The target is uL23, a protein of the large subunit of the bacterial ribosome.

Target sequence: MEHYEIVRGPVVTEKTTLQKELNNQVTLKVDKRANRVQIKDAVEKSFNTKVKQVRTIKVKGKVKQRGKIIGKRKDWKKAIVTLMPGQRIDFFEGV

The binder is an antibody Fv, with VH and VL each numbered sequentially.

Starting design: VH: EVQLQQSGAELVRPGALVKLSCKASGFTLTNYNIHWVKQRPEQGLEWIGWIRPDNGRTIYDPRFRGKASITADTSSNTAYLQLSSLTSEDAAVYYCATLTLYGGIIRDYWGQGTTLTVSA VL: DIQMTQSPSSLFASLGGKVTITCKASQDVRYWLAWFQHKPGKGPRLLIHYIDTLQPGIPSRFSGSGSGRDYSFSISNLEPEDIATYYCLQAFKPATFGGGTKLEIK

Here is the predicted structure of the unmutated complex.
Amino acid sequence: MEHYEIVRGPVVTEKTTLQKELNNQVTLKVDKRANRVQIKDAVEKSFNTKVKQVRTIKVKGKVKQRGKIIGKRKDWKKAIVTLMPGQRIDFFEGV
Amino acid sequence: EVQLQQSGAELVRPGALVKLSCKASGFTLTNYNIHWVKQRPEQGLEWIGWIRPDNGRTIYDPRFRGKASITADTSSNTAYLQLSSLTSEDAAVYYCATLTLYGGIIRDYWGQGTTLTVSA
Amino acid sequence: DIQMTQSPSSLFASLGGKVTITCKASQDVRYWLAWFQHKPGKGPRLLIHYIDTLQPGIPSRFSGSGSGRDYSFSISNLEPEDIATYYCLQAFKPATFGGGTKLEIK
């Protein structure tokens, strides 16, 4: 699995804690098949940055109904990525 | 308050060189990438390039190599765009911006733009 | 170099209506697709990144969709403040903008 296939974008939260800002943490949507090692490598290569730690949380897709049709949104994986001090992510640099 | 403040309008002659500035206030430049964007009324927006001010690393669109030079001075919290060998096609509004993910959100800050006019 | 073909180049719409703008990339841009709003006298404004993720403070009447090479942006329940030029941007490779869509409301 190529590194540019793993990262699927940021998960935007309405709340930011002081600890997240002080710890330089970002939350990303990632491919559900990716493990912590693959996610670390993908983030470092995609954003030319250095990662301290990765935690993952699997998120189940919600069921929705539209008339007679019942569908389920795809499951996805959340990665909580801690960057090394002074590191950053810019989604507009290019991969 | 977070702002990117750009230098004022410039009127220059063909063949000259100009250096436009983009000063950050309310945040430390070394934590953000600075992008430069060109806007001409008929041609829309064109991405020029970006700089990582903490280490000076730059990337340019191939169409701007040899035309544009992006630098930063971390002590003055200011990024610069230098344009050389000016022609009428360089007449535009130039924006600086940051789009860096910080504190869990993309920090979308844009300067007010600098109008560059090129005339004989 | 990835080319972004944006259509239409201009739109007229009614207040309360809905508009849809499309962008086609010359190659697959994965998830690295954003939409910007640009009003005269101001810098551009990021509305949507990674296809469908709204920036904080952007109303839910703005939406994005698409995959691969084909992307769409919609504004429902149009308001006068939505008069602007809209651009797609790919960031999978060095960034390139679409040609823009000027929206006018009658």
């Amino acid at each position: 699995m190529e590194h540019y296939e793993i990262v699927r974008g940021p998960v935007v939260t309405e709340k930011t804690t002081l600890q997240k800002e002080l710890n330089n943490q970002v939350t990303l949507k990632v491919d559900k098949r990716a493990n912590r090692v693959q996610i670390k490598d993908a983030v470092e290569k995609s954003f030319n940055t250095k990662v301290k730690q990765v935690r993952t949380i699997k998120v189940k897709g919600k069921v929705k109904q539209r008339g007679k049709i019942i569908g389920k949104r795809k499951d996805w994986k959340k990665a909580i990525v801690t960057l090394m001090p002074g590191q950053r992510i810019d989604f507009f640099e290019g991969v | 308050e977070v702002q990117l403040q750009q230098s004022g309008a410039e009127l220059v002659r063909p063949g000259a060189l100009v250096k436009l500035s983009c000063k950050a206030s309310g945040f430390t430049l070394t934590n953000y990438n600075i992008h430069w964007v060109k806007q001409r009324p008929e041609q829309g927006l064109e991405w020029i390039g970006w700089i990582r001010p903490d280490n000076g690393r730059t990337i340019y669109d191939p169409r701007f190599r040899g035309k544009a030079s992006i630098t930063a001075d971390t002590s003055s919290n200011t990024a610069y765009l230098q344009l050389s060998s000016l022609t009428s096609e360089d007449a535009a509004v130039y924006y600086c911006a940051t789009l860096t993910l910080y504190g869990g959100i993309i920090r979308d800050y844009w300067g007010q733009g600098t109008t560059l006019t090129v005339s004989a | 170099d990835i080319q972004m073909t944006q259509s239409p180049s201009s739109l007229f719409a009614s207040l309360g209506g809905k508009v849809t703008i499309t962008c086609k990339a010359s190659q697959d841009v994965r998830y690295w697709l954003a939409w910007f709003q640009h009003k005269p006298g101001k810098g551009p404004r990021l509305l949507i990144h990674y296809i469908d993720t709204l920036q904080p403070g952007i109303p839910s009447r703005f939406s994005g969709s698409g995959s691969g090479r084909d992307y769409s942006f919609s504004i429902s329940n149009l308001e006068p403040e939505d008069i602007a030029t809209y651009y797609c941007l790919q960031a999978f490779k060095p960034a390139t903008f679409g040609g823009g869509t000027k929206l006018e409301i009658k």

The site is mostly loop. It includes the target's N-terminal region through Asn23, a strand around Val26, Phe47 and Asn48, and a C-terminal tail where charged Arg88, Asp90 and Glu93 sit among hydrophobic Ile89, Phe91 and Phe92.

All structures and outcomes here are computed, and none has been tested by experiment. Each round alters the best design so far, called the parent sequence.

## Round 1

VH Y32A/H35Y with VL F92M/A95G lowers predicted affinity. VH Tyr35 keeps the histidine's hydrogen bond to target Asp90 and its packing on target Phe92. VL Met92, however, holds only target Tyr4, giving up the phenylalanine's packing and backbone bond with Val95. VH Trp50 and Arg52 also lose contacts, and these losses may outweigh gains elsewhere.

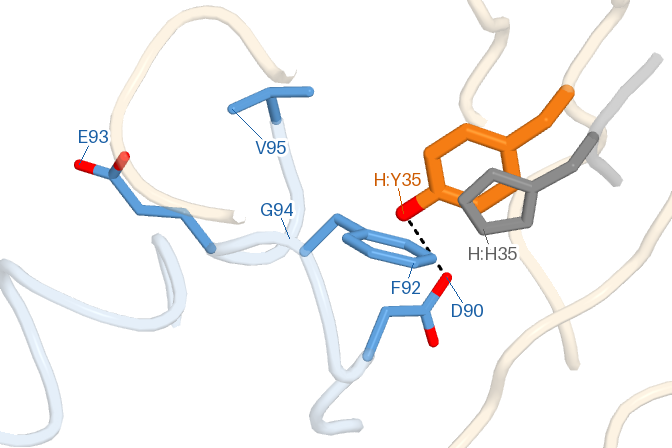
VH H35Y near target Asp90, Phe92 and Glu93, with the old side chain gray, the new one orange and target residues blue. Dashes in these pictures mark polar contacts in a single prediction; the text goes by what most predictions agree on, which may be fewer bonds.

## Round 2

Predicted affinity is lower with VH L99I/G103S and VL L54I. In CDR-H3, Ile99 still rests on target Phe92, while Ser103 trades glycine's backbone bond to target Thr16 for contacts with Thr17. VL position 54 makes no lasting contact either way. The contacts do not explain the decline.

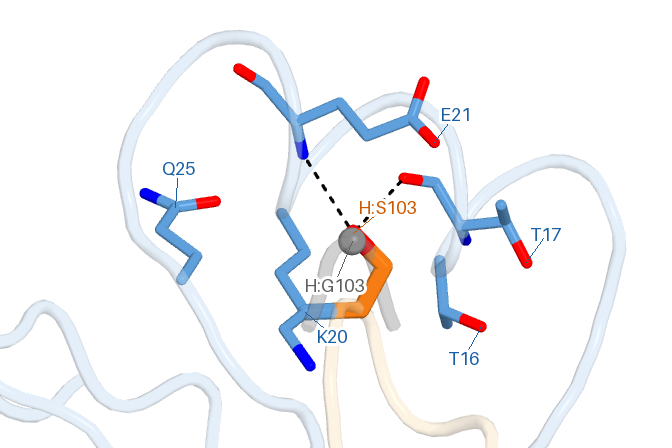
VH G103S beside target Thr16, Thr17 and Lys20.

## Round 3

VH N31D/L101Y gives higher predicted affinity and becomes the parent sequence. VH Asp31 retains the backbone bond to target Arg88, and its negative charge adds a salt bridge with Lys20. VH Tyr101 keeps leucine's packing on target Val26 and Phe91 and its backbone bond with Ile89, but the larger ring packs against Pro10 in place of Ile89. Neighbouring VH Tyr102 now engages target Leu18 and Asn23. Either change, or both, could be responsible.

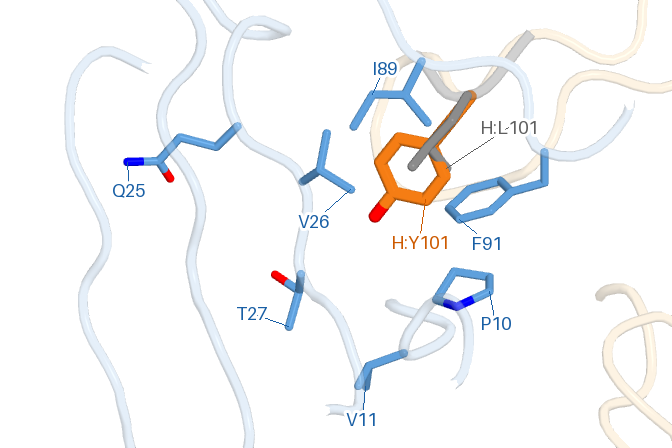
VH L101Y among target Pro10, Val26, Ile89 and Phe91.

## Round 4

With VH D31F/G104R and VL F92Y, predicted affinity is far lower. No reliable binding pose emerges, so only the parent's contacts offer clues. VH Phe31 cannot form the salt bridge to target Lys20. VH Gly104 bonds to target Thr13 through its backbone, a close approach that may leave little room for arginine.

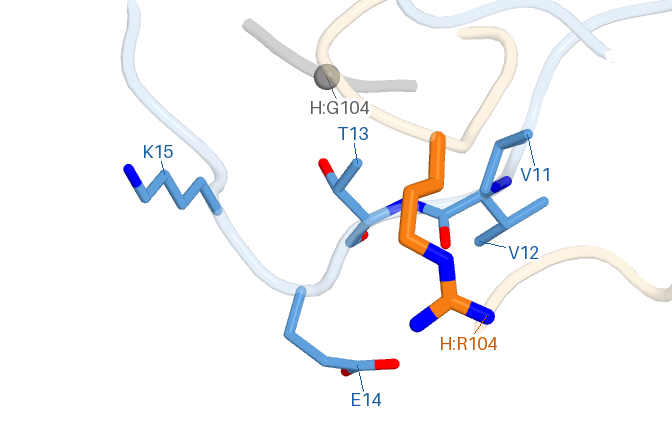
VH G104R laid onto the parent's pose, near target Val12, Thr13 and Glu14.

## Round 5

VH D31S/Y102V plus VL Y31F/F92L sharply lowers predicted affinity. VH Ser31 loses target Lys20, and VH Val102 only grazes Asn23, whereas tyrosine also holds Leu18. VL Phe31, lacking a hydroxyl, gives up the hydrogen bond to target Arg8 and settles on Val7. VL Leu92 keeps only its packing on target Val95. The damage is too widespread to assign to one change.

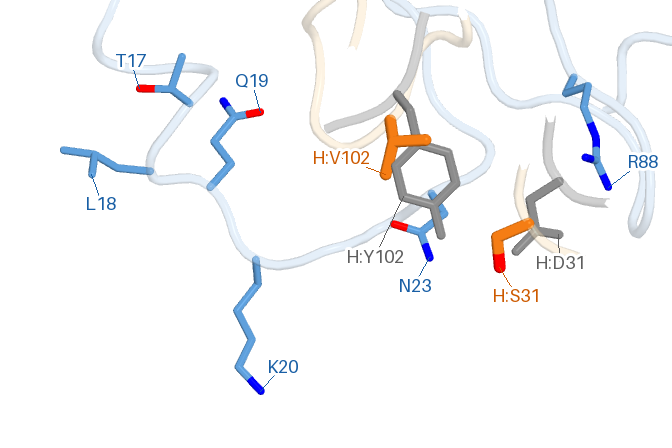
VH Y102V/D31S with target Leu18, Lys20, Asn23 and Arg88.

## Round 6

Combining VH D54T with VL Y31I/Y50W makes predicted affinity much lower. Neutral VH Thr54 forfeits the salt bridge to target Arg88, and VL Ile31 packs on Arg8 without hydrogen bonding to it. VL Trp50 spreads farther than tyrosine, reaching target Val7, Leu28 and Phe47, while VH Thr30 and Asn33 let go of Arg88 and VH Asp31 loses its bridge to Lys20. The extra packing apparently cannot replace these polar links.

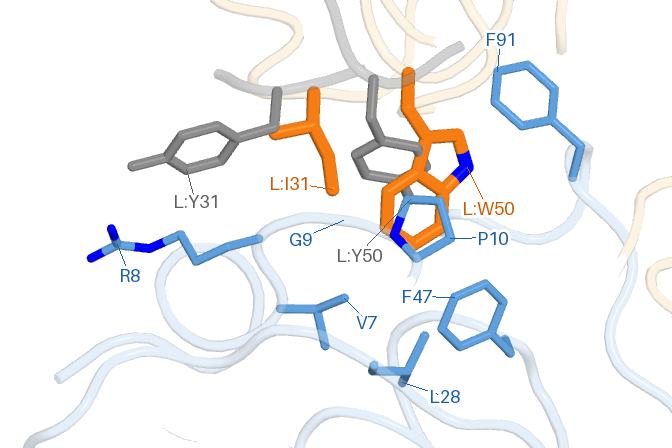
VL Y50W/Y31I against target Val7, Arg8, Pro10, Phe47 and Phe91.

## Round 7

Predicted affinity falls steeply for VH L99Q/Y102E/R107T, which has no dependable pose. In the parent, these CDR-H3 residues touch target Phe92, Leu18 and Asn23, and Thr16 and Thr17, respectively. Polar glutamine and charged glutamate may be poor substitutes for side chains that pack on hydrophobic partners.

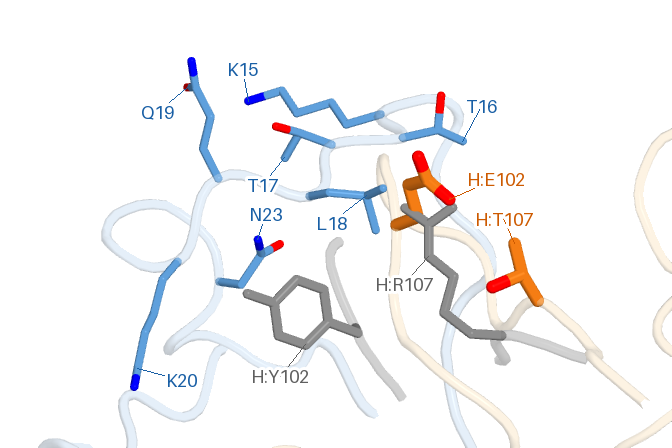
VH Y102E/R107T laid onto the parent's pose, beside target Thr16, Thr17, Leu18 and Asn23.

## Round 8

VH R57N/L99I together with VL Y50V/F92Y leaves predicted affinity far lower. The complex cannot be modelled with confidence. VL Tyr50 normally covers target Arg8, Gly9, Pro10 and Phe91, a surface valine is probably too small to span, though the other changes may contribute.

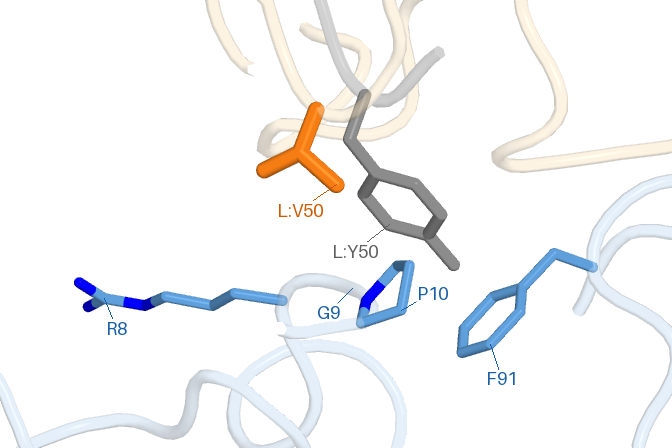
VL Y50V facing target Arg8, Gly9, Pro10 and Phe91.

## Round 9

For VH N33F/R52Y/R57Y and VL Y50S, predicted affinity is much lower. The pose is again uncertain. The changes remove VH Asn33's hydrogen bonds to the target's tail, VH Arg52's salt bridge with Glu93, and the VL ring over Pro10. Their separate costs are unknown.

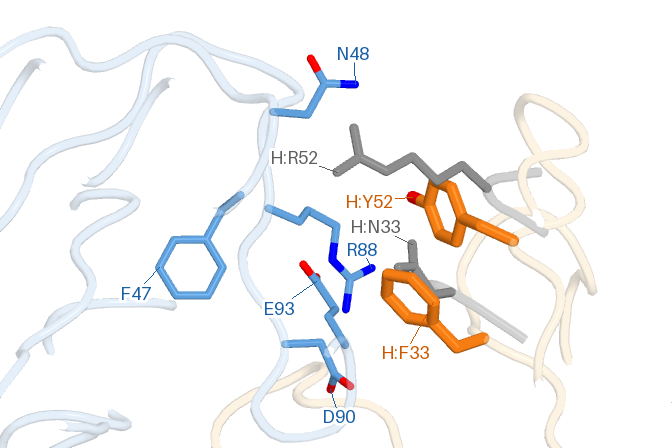
VH R52Y/N33F near target Phe47, Asn48, Arg88, Asp90 and Glu93.

## Round 10

VH N33F with VL R30K/Y31D/P56R raises predicted affinity, and these changes are carried forward. VH Phe33 replaces hydrogen bonds to target Arg88, Asp90 and Glu93 with packing across them and Ile89, so phenylalanine here is not in itself enough to explain round 9. VL Lys30 sits more firmly on target Tyr4, and VL Arg56 exchanges proline's packing on Val12 for a bond to the Thr13 backbone. VL Asp31 loses target Arg8, despite their opposite charges. No single change can take the credit.

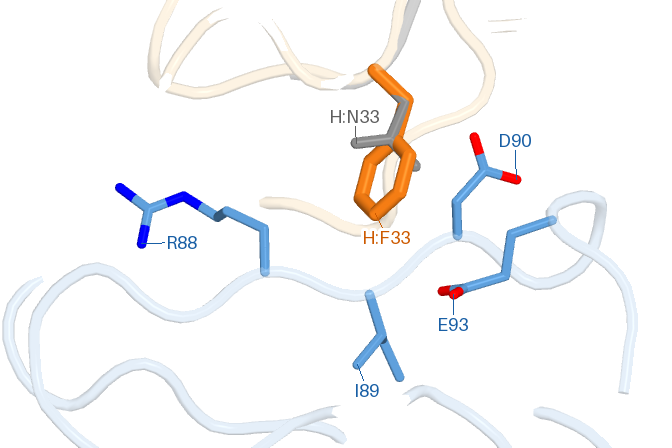
VH N33F over target Arg88, Ile89, Asp90 and Glu93.

## Round 11

Reverting two positions with VL K30R/D31Y yields lower predicted affinity. VL Arg30 packs on target Tyr4 as lysine does, and VL Tyr31 recovers its hydrogen bond and packing with Arg8. The contacts therefore offer little explanation, but this parent evidently benefits from VL Lys30, Asp31 or the pair.

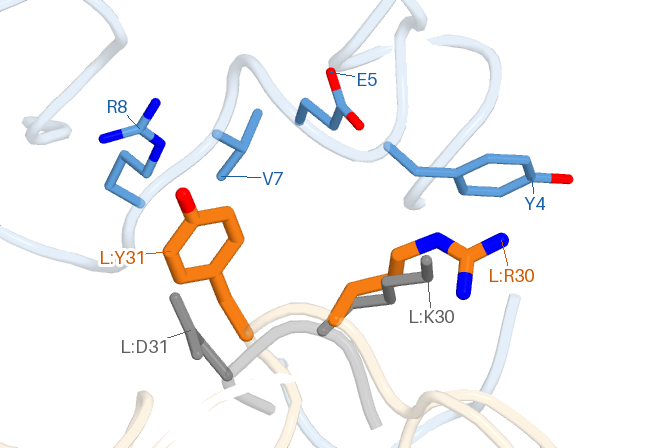
VL D31Y/K30R alongside target Tyr4, Glu5 and Arg8.

## Round 12

A large drop in predicted affinity follows VH F33Y/T100R. The hydroxyl of VH Tyr33 bonds to target Glu93, but the ring leaves Ile89. VH Arg100 finds no stable partner, whereas threonine brushes target Arg88, Ile89 and Asp90. VH Tyr101 also loses its backbone bond with Ile89, and VH Asp31 its round 10 salt bridge to Arg88. Added bulk and positive charge may disturb this part of the tail.

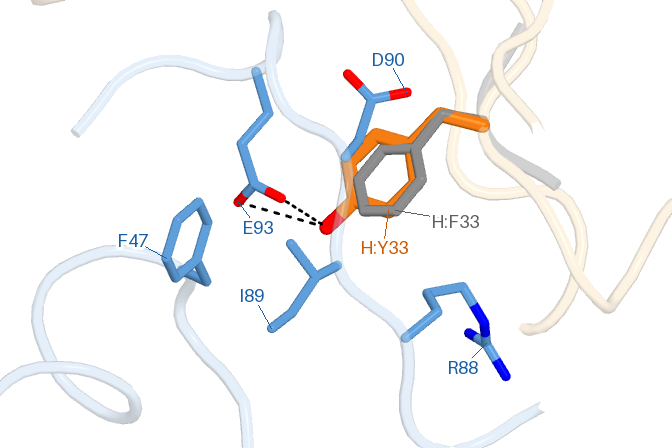
VH F33Y with target Arg88, Ile89, Asp90 and Glu93.

## Round 13

VH L99P and VL R56S bring predicted affinity far below the parent's. No trustworthy pose is found. Proline could distort CDR-H3 where leucine meets target Phe92, and the short serine may not reach the Thr13 backbone.

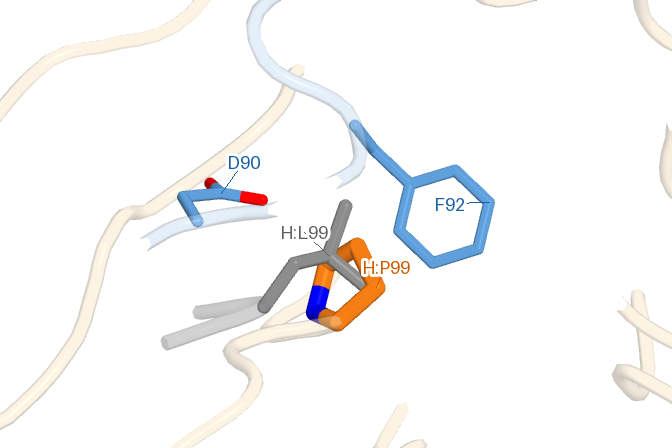
VH L99P next to target Asp90 and Phe92.

## Round 14

Predicted affinity is higher with VH F33N and VL D31Y/W32I, making this the new parent sequence. VH Asn33 restores its hydrogen bonds to target Arg88, Asp90 and Glu93, and VH Thr30 and Arg52 regain bonds lost in round 10. VL Tyr31 binds target Arg8 again and packs on Glu5. VL Ile32 merely skims target Phe91, abandoning tryptophan's packing on Val7, Phe47, Phe91 and Val95, so that large ring seems dispensable here. Since VL Tyr31 also appears in round 11, its value may depend on its neighbours.

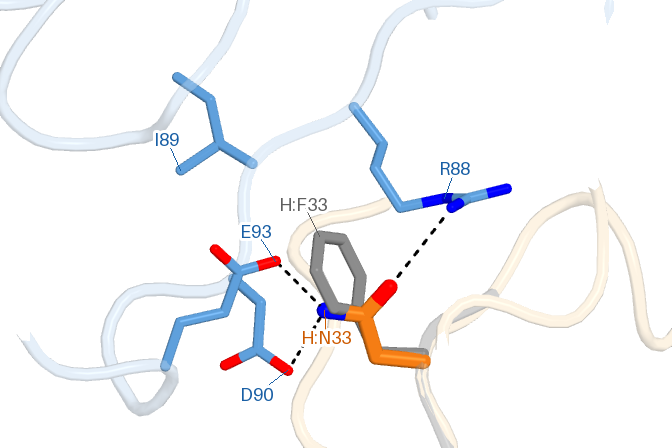
VH F33N among target Arg88, Asp90 and Glu93.

## Round 15

VH R52K/R57N/R107F greatly lowers predicted affinity. There is no convincing pose to inspect. VH Arg52 bridges target Glu93 while bonding to the backbones of Phe47 and Asn48; lysine keeps the charge but probably cannot serve all these partners. The side chain of VH Phe107 cannot hydrogen bond to the target's Thr17 backbone.

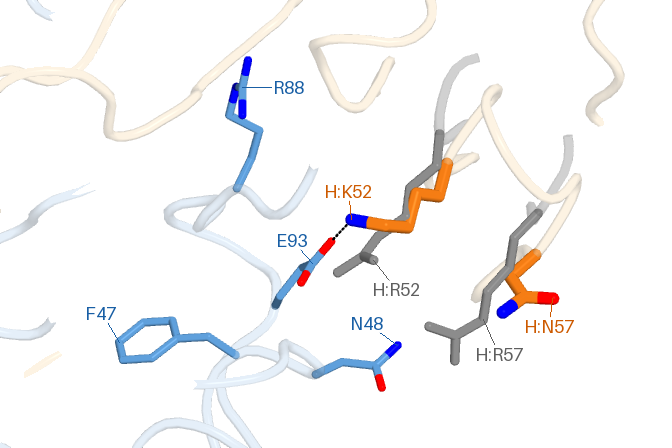
VH R52K/R57N near target Phe47, Asn48 and Glu93.

## What the predictions favor

The best design comes from round 14. It differs from the start by VH N31D/L101Y and VL R30K/W32I/P56R, with much higher predicted affinity and a confidently modelled interface.

Final design: VH: EVQLQQSGAELVRPGALVKLSCKASGFTLTDYNIHWVKQRPEQGLEWIGWIRPDNGRTIYDPRFRGKASITADTSSNTAYLQLSSLTSEDAAVYYCATLTYYGGIIRDYWGQGTTLTVSA VL: DIQMTQSPSSLFASLGGKVTITCKASQDVKYILAWFQHKPGKGPRLLIHYIDTLQRGIPSRFSGSGSGRDYSFSISNLEPEDIATYYCLQAFKPATFGGGTKLEIK

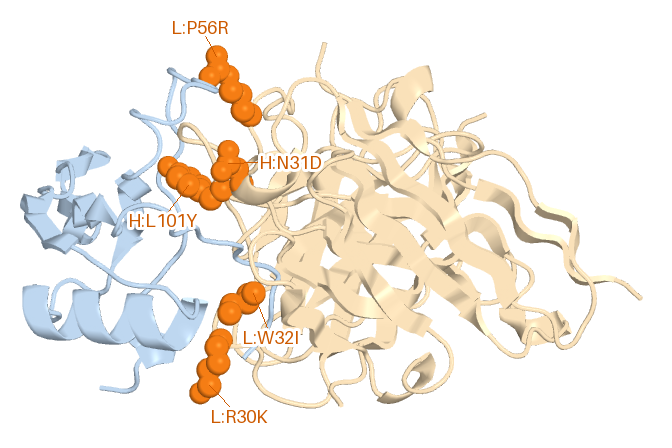
The final complex, with the target pale blue, the binder pale orange and side chains that differ from the start as orange spheres.

Because every round combines changes, these preferences are inferences. The predictions favor a largely hydrophobic pocket for target Phe92, built from VH His35, Leu99 and Ile106 and VL Ala34, Phe36, Leu46, Leu89 and Ala91. Around it they favor aromatic rings: VH Tyr101 and VL Tyr50 on target Pro10 and Phe91, VH Tyr102 on Leu18 and Asn23, and VL Phe92 on Tyr4 and Val95.

The target's charges call for complementary partners: VH Asp31 for Lys20, VH Asp54 for Arg88, VH Arg52 for Glu93, and VL Lys30, which in the final design bridges Glu2 and Glu5. VH Asn33 links the tail's charged residues, although phenylalanine also works in one setting. VL Arg56 and VH Arg107 reach the target backbone at Glu14 and Thr17.

The predictions argue against removing the VH salt bridges, replacing VH Leu99, Tyr102 or VL Tyr50 and Phe92, and putting arginine at VH 100 or 104. They give no reason to add bulk for its own sake, since the best design does without a well-packed tryptophan at VL 32.